Side-chain changes in a minibinder against a Halolamina proteasome beta subunit

The target was a proteasome beta subunit from Halolamina: MPTVVAFETDGGAVVAADRLVVADGTVSSKHAERIADFGECGGAAVSDSDQFRRELDGKRRAYETDHGEIPAIEPFTRMATEVASDVGTDAAVAARDESGEALVRAVYADGSVIEDSPVALGTGAELAFGRLENGVPADLDEAAAFARDLIEGVGGRDTRTGDEADVWTLPDE

The starting design was a 76-residue minibinder: PPSAEESARARRIHDLFIAAIKKLIRELRADPSRKDEYGRRLLEAVEAVEGVPFTLQQQARIQRGLRRFARFAAEN

A model of the two together, with the target as the first chain:
């Protein structure tokens, strides 16, 4: 299992993930794209990330067509929860609320949702959460760099976490 | 240290207070000419929750909301 982190800052939300895929104890990819970046909303699943991204993108596009607007955090979380259950993965997602604040949610394959920040999922979650508990930078660009360093540091200590990271940010409005 | 009942009450108050801050931010963004009125209502809400034993996480979330309000008020 890989590592996904997400958290809220004064400037917005950050989602970060490693790029390593291990199957049956063997590295099968070092360049996996876990992040689903839809511009104004997004997330990252710990497993089956291509399927999670495609199904969530489909639900998001349908919502935008039906409502004429990008989904806010509550409808986006409901979509993500449905997809997480359908795919059988856990994920972290981010979108904005009605005040324009970027928020994060953890969604689980069993249908549960955690609204707390920070979020850490996957095999490196305990290591990542230990660092996140000490606080995150308030500035969004500094927070993105912090998240990259965090994932890379977990990769140095957890053999199932890659040492390269993708980082996505969603600024507050 | 707060009891289980005090902690549950603090969580309910925290959630209501966050909702109030978010509402004031939306109203401020919709009509910045009334920022002094919204600021007074925010101060009243802050006074109403004085002494509530919020957790450190709850306090940090509240402070982020207050800073966000202040940024929008300063922009207008």
């Amino acid at each position: 299992m890989p590592t996904v982190v997400a958290f809220e800052t004064d400037g917005g939300a950050v989602v970060a993930a490693d790029r390593l895929v291990v199957a049956d104890g063997t590295v099968s990819s070092k360049h996996a794209e876990r992040i689903a970046d839809f511009g104004e909303c997004g997330g990252a699943a710990v497993s089956d990330s291509d399927q999670f991204r495609r199904e969530l993108d489909g639900k998001r596009r349908a919502y935008e067509t039906d409502h004429g607007e990008i989904p806010a955090i509550e409808p986006f979380t409901r979509m993500a929860t449905e997809v997480a259950s359908d795919v059988g993965t856990d994920a972290a997602v981010a979108a904005r609320d009605e005040s324009g604040e970027a928020l994060v949610r953890a969604v689980y394959a069993d249908g549960s949702v955690i609204e707390d920040s920070p979020v850490a999922l996957g095999t490196g979650a305990e290591l990542a959460f230990g660092r996140l508990e000490n606080g995150v930078p308030a500035d969004l660009d500094e927070a993105a760099a912090f998240a990259r360093d965090l994932i890379e540091g977990v990769g140095g200590r957890d053999t199932r976490t890659g040492d390269e990271a993708d980082v996505w940010t969603l600024p507050d409005e | 240290p707060p009891s289980a009942e005090e902690s549950a009450r603090a969580r309910r108050i925290h959630d209501l207070f966050i909702a109030a801050i978010k509402k004031l931010i939306r109203e401020l963004r919709a009509d910045p000419s009334r920022k002094d009125e919204y600021g007074r209502r925010l101060l009243e809400a802050v006074e109403a929750v004085e002494g509530v034993p919020f957790t450190l996480q709850q306090q940090a979330r509240i402070q982020r909301g207050l800073r966000r309000f202040a940024r929008f008020a300063a922009e207008n």

All structures and binding outcomes here are computed predictions, and experiments might show something different.

The first variant carried F72R, a change predicted to be unfavorable for binding. F72, on helix 3 of the binder, had only grazed target E173, and with arginine there the binder could not be placed reliably. A positive charge near a glutamate looked reasonable on paper, and so slight a starting contact did not explain the loss. The starting design remained the parent sequence.

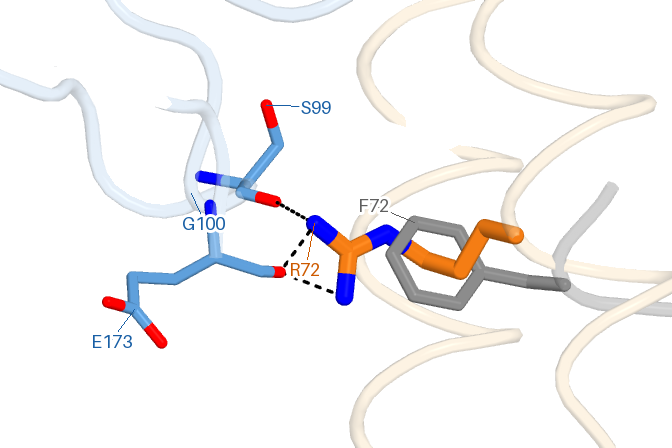
F72R is shown near target S99, G100 and E173, with the old side chain in gray, the new one in orange and target residues in blue. The close-ups each come from a single predicted structure, whose polar contacts are dashed; the description keeps to bonds found in a majority of the models.

The binder bearing R26A and R68Y was predicted to fall far short of the parent sequence. R26, on helix 1, had rested against target E98 and S99. R68, on helix 3, had hydrogen-bonded to target S99, G100 and E173 and formed a salt bridge with D172. The variant had no well-defined binding mode. Alanine offers little packing surface and tyrosine no positive charge, so either change could have been responsible.

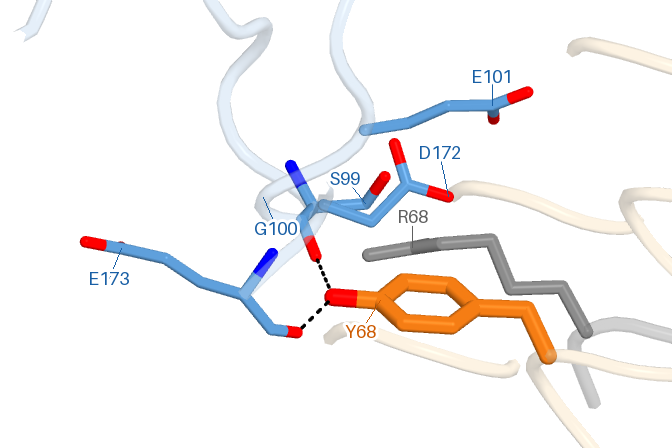
R68Y is shown with target S99, G100, E101, D172 and E173.

R26I, set against the parent sequence, came out ahead in predicted binding. Isoleucine lay against target loop residues E98 and S99, as arginine had, while binder R68 lost its hydrogen bond to the backbone of target G100. The old arginine had made no salt bridge here, so a compact hydrophobic side chain probably supplied the same packing with less flexibility to give up. R26I was carried forward.

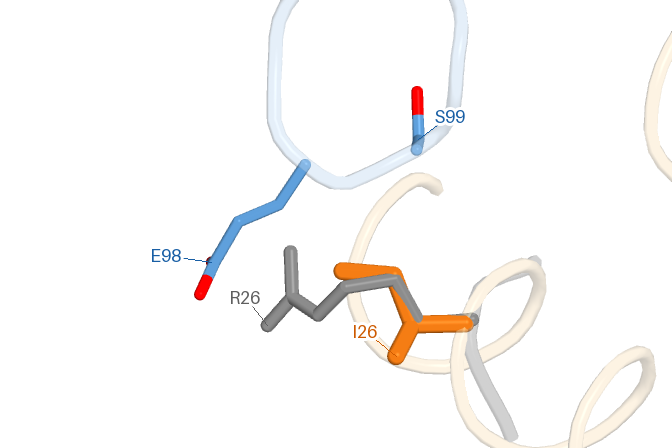
R26I is shown beside target E98 and S99.

When R11N and R61K went in together, the parent sequence was outperformed as a predicted binder. R11, on helix 1, had only brushed target D116, and asparagine made no lasting contact. On helix 3, K61 kept the arginine's salt bridge to target E101 and added one to E8, both strand residues. Elsewhere, binder R29 gained a salt bridge to target E173, and binder R68 settled against target D172. The contacts pointed toward K61, but neither change was tested alone. Both were kept.

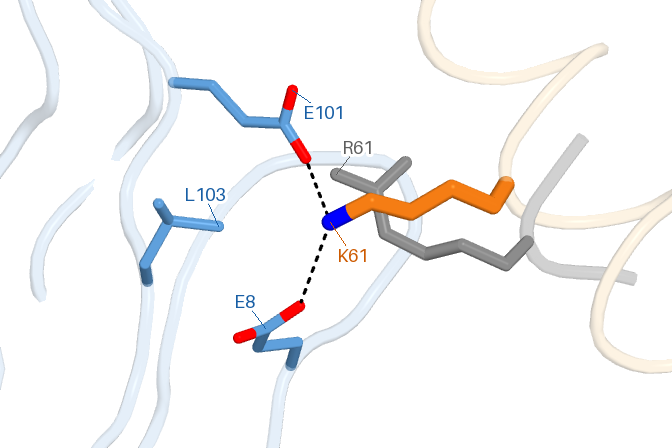
R61K is shown with target E8, E101 and L103.

With R67E in place, the modelled binder appeared much weaker than the parent sequence. R67, on helix 3, had paired with target D10, whereas glutamate found no steady partner. Binder K61 also lost its salt bridges to target E8 and E101, and binder R64 its bridge to E8, although binder R29 and R64 picked up new loop contacts. A negative charge facing this acidic surface was probably repelled, unsettling its neighbors too.

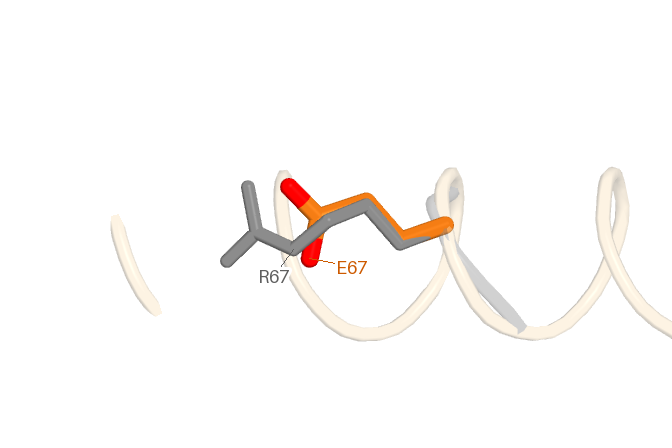
R67E is shown with the old binder laid onto the new pose.

With I26R and R64W, the binder was predicted to rank far below the parent sequence. In the parent, R64 on helix 3 had formed salt bridges with target E8, E101 and D172 and hydrogen bonds to the backbone of T9 and A102. No dependable pose emerged for the variant. Bulky, neutral tryptophan seemed ill suited to that acidic cluster, but I26R also undid an earlier gain, so the costs could not be separated.

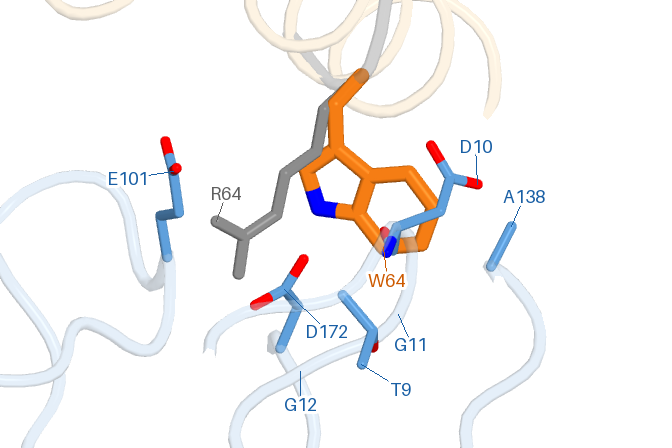
R64W is shown on the earlier design's pose, near target T9, D10, E101 and D172.

The computed effect of R64W with R68H was strongly unfavorable for binding. This pair removed the arginines that had converged on target D172, and the binder could not be positioned with any certainty. Histidine is shorter than arginine and mostly neutral, so it was unlikely to reproduce the hydrogen bonds of R68 to target S99 and E173. Lost charge and altered shape were plausible causes at either position.

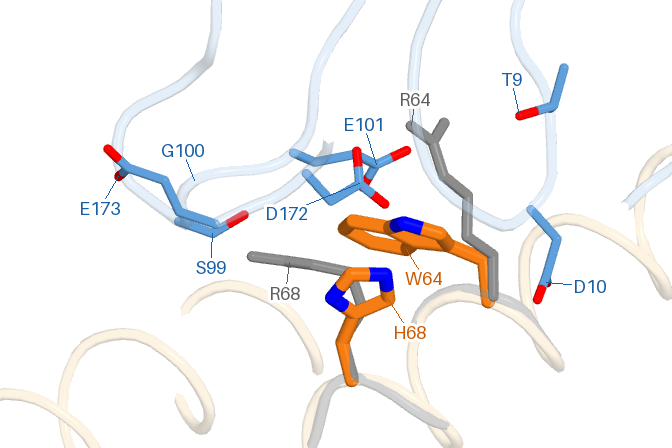
R64W and R68H are shown on the earlier design's pose, near target D10, S99, E101, D172 and E173.

The variant bearing R29Y and R64G underperformed the parent sequence by a wide margin in the predictions. R29, on helix 1, had held the backbone of target S99 and paired with E173. Tyrosine could not form that salt bridge, while glycine at binder position 64 left no side chain for target E8, E101 and D172 and may have loosened helix 3. The resulting complex was too uncertain to say which mattered more.

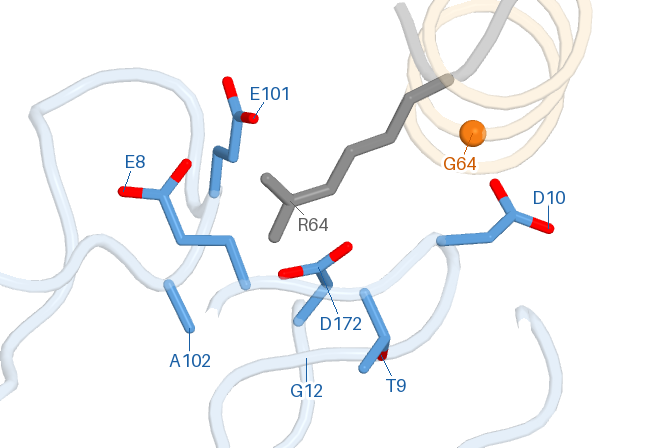
R64G is shown with target E8, T9, D10, E101, A102 and D172.

K23R stood about level with the parent sequence in predicted binding. Neither lysine nor arginine at this helix 1 position made persistent contact with the target, and the charge was unchanged, which fitted a neutral result. The parent sequence kept K23.

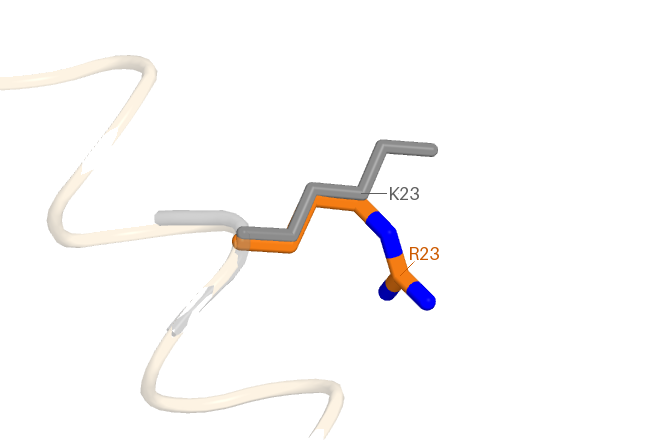
K23R is shown with no target residue close enough to be drawn.

When I26R was made alone, the parent sequence remained by far the better predicted binder. Arginine still lay against target E98 and S99, but binder R64 no longer packed against target T9, nor binder R68 against target D172. The local contacts hardly explained so large a drop. Isoleucine may have seated the binder in a way that also helped helix 3.

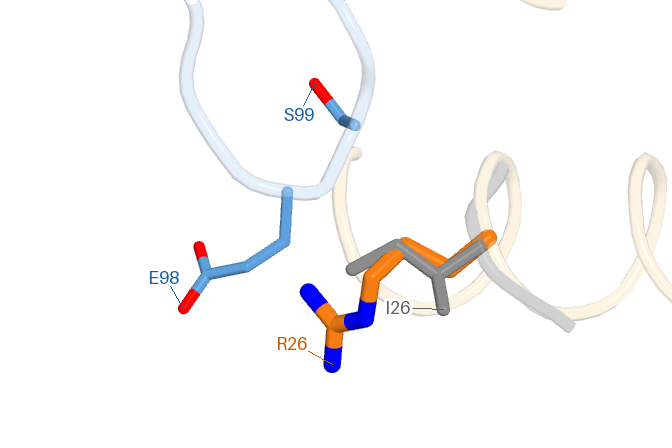
I26R is shown beside target E98 and S99.

With R68K in place, predicted binding fell well below that of the parent sequence. Lysine touched target G100 and kept the hydrogen bond to the E173 backbone, but lost the hydrogen bonds to S99, the packing against E101 and D172, and the D172 salt bridge. Positive charge alone was apparently insufficient here. Arginine's flat guanidinium group can donate hydrogen bonds across a wider span than lysine's amine, which probably suited a site between target loops.

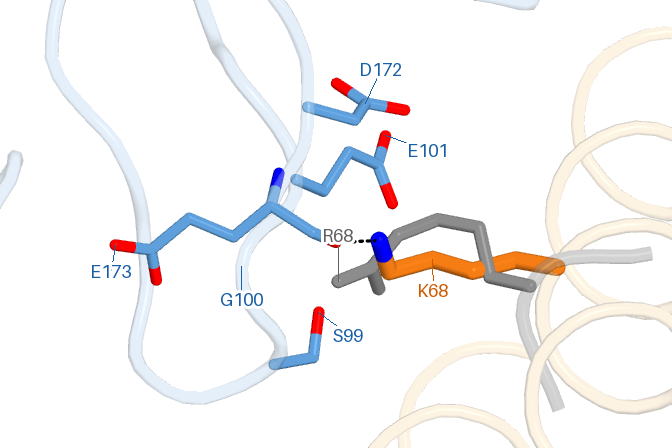
R68K is shown with target S99, G100, E101, D172 and E173.

With I26N and R64H, the binder's expected rank was far below the parent sequence. N26 still touched target S99 but no longer E98. H64 hydrogen-bonded to target E101, D172 and the D10 backbone, without any of the arginine's salt bridges. Binder R68 also lost its packing against target D172 and its hydrogen bond to E173. Reduced packing on helix 1 and weaker charge pairing on helix 3 could both have contributed.

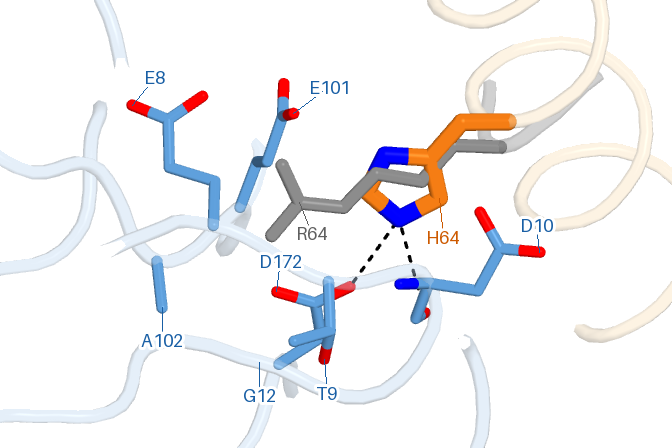
R64H is shown with target E8, T9, D10, E101, A102 and D172.

I25T had a strongly unfavorable effect on predicted binding. I25, on helix 1, had leaned on target S99, and the smaller, more polar threonine did not hold that contact. The salt bridges from binder R29 to target E173 and from binder K61 to target E8 and E101 disappeared as well. This suggested that a modest hydrophobic contact helped to position charged residues on both helices.

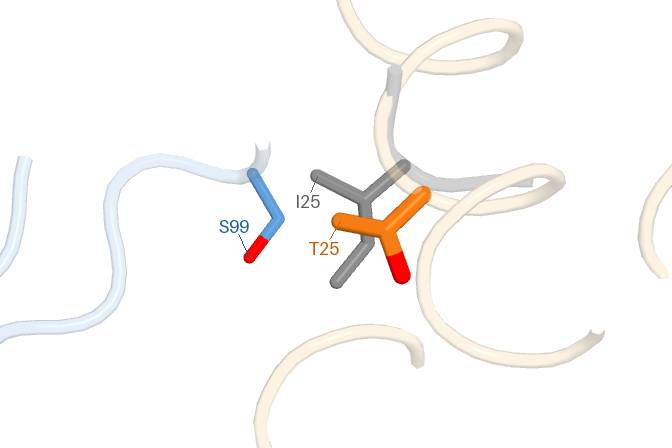
I25T is shown beside target S99.

The binder bearing I13A and I26R was computed to perform much worse than the parent sequence. Position 13, on helix 1, made no stable target contact before or after, and R26 covered target E98 and S99 as isoleucine had. The contacts thus offered no explanation. Since I26R alone had already caused a large loss, little could be concluded about I13A.

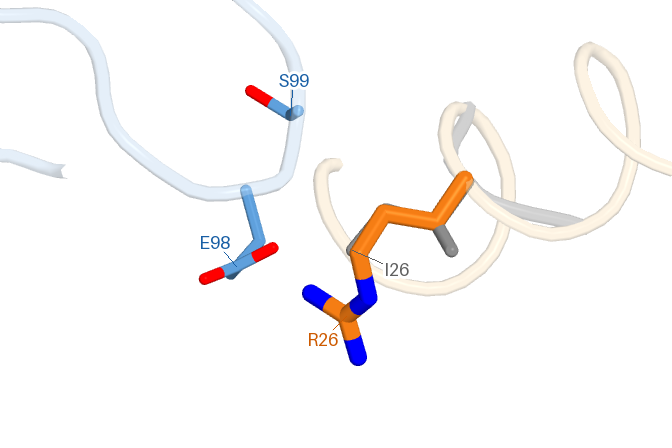
I26R is shown with target E98 and S99.

R64K, compared with the parent sequence, came out ahead as a predicted binder. Lysine retained the salt bridges to target E101 and D172, the hydrogen bond to the T9 backbone and the packing against D10 and E101, but let go of E8 and A102. Binder R68 also lost its contacts with target D172 and E173. The shorter contact list did not explain the gain, though the slimmer lysine may have fitted the acidic cluster with less strain. R64K joined the parent sequence.

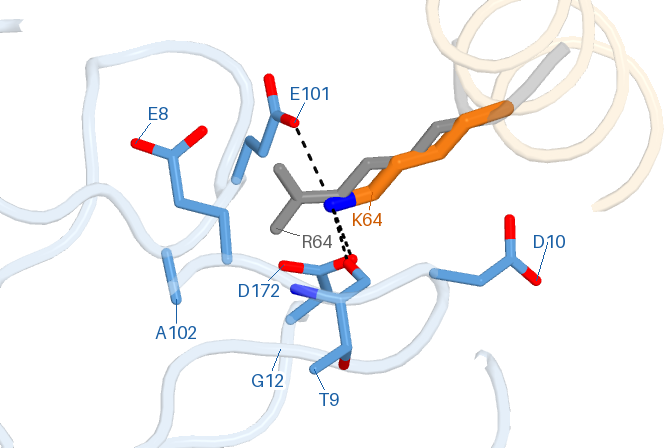
R64K is shown with target E8, T9, D10, E101, A102 and D172.

When I26R was introduced on this K64 background, the parent sequence was still the better predicted binder. Arginine touched target E98 but lost the contact that isoleucine had made with S99. The preference for isoleucine therefore held with either basic residue at binder position 64, consistent with a site that rewarded compact packing over charge.

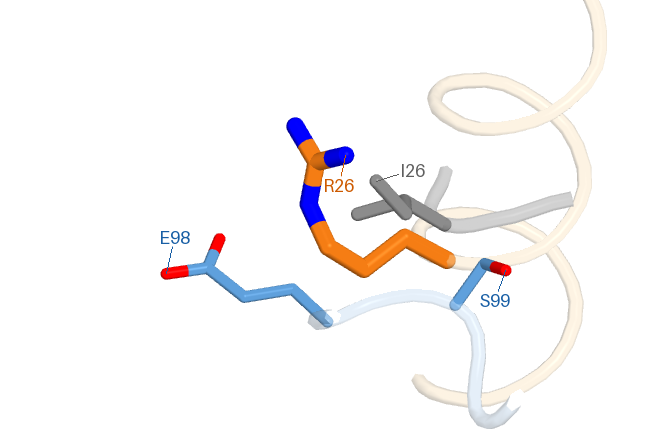
I26R is shown next to target E98 and S99.

With K64R and R68Y in place, the modelled binder appeared to trail the parent sequence badly. R64 recovered its former contacts, including the salt bridge to target E8, while binder K61 lost its own bridge to that residue. Y68 hydrogen-bonded to the backbone of target S99, G100 and E173 and lay against G100, E101 and D172, but lacked arginine's charge and its bond to the S99 side chain. K64R reversed an earlier gain, so tyrosine could not take all the blame.

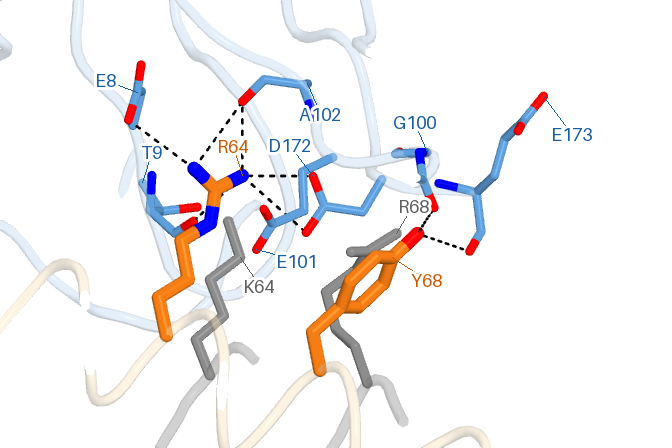
K64R and R68Y are shown with target E8, T9, S99, G100, E101, D172 and E173.

With K64H, the binder was expected to rank below the parent sequence. Histidine still sat against target D10 and E101, but its backbone hydrogen bond went to D10 instead of T9, and the salt bridges to E101 and D172 became ordinary hydrogen bonds. A full positive charge probably served these carboxylates better, and K64 stayed.

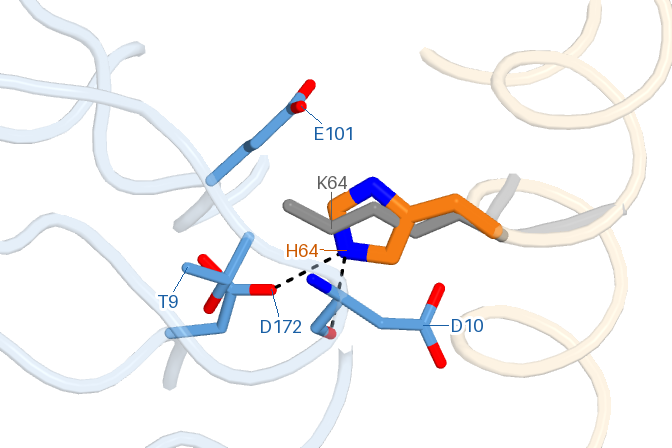
K64H is shown with target T9, D10, E101 and D172.

The best design overall carried R11N, R26I, R61K and R64K. Its interface was modelled with confidence, and it was predicted to bind far better than the starting design.

Its sequence was: PPSAEESARANRIHDLFIAAIKKLIIELRADPSRKDEYGRRLLEAVEAVEGVPFTLQQQAKIQKGLRRFARFAAEN

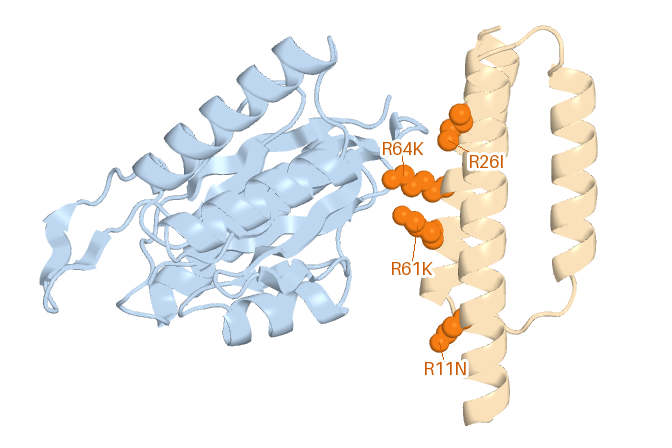
The whole final complex is shown with the target in pale blue, the binder in pale orange and the side chains that differ from the start as orange spheres.

Taken together, the predictions favored a binder that met this acidic surface with positive charge from helix 3 and compact hydrophobic packing from helix 1. On helix 1, I25 and I26 covered the target loop at E98 and S99, and threonine at 25 or arginine at 26 weakened predicted binding. Flanking them, binder K22 paired with target D97 and E101, and binder R29 with target E173, although neither was tested alone.

On helix 3, the favored residues were lysine at 64 for target E101 and D172, arginine at 67 for target D10, and arginine at 68 for target S99. Lysine at 61 reached target E8 and E101, though its benefit was never separated from that of R11N. Binder R71 and F72 met target E173, where phenylalanine at 72 did better than arginine.

The predictions argued against an acidic residue at binder position 67, and every variant that gave up the positive charge at 64 or 68 fared worse, though most carried another change too. They also argued against treating lysine and arginine as interchangeable, since position 64 preferred lysine and position 68 strongly preferred arginine, and against choosing a side chain simply because it made more contacts.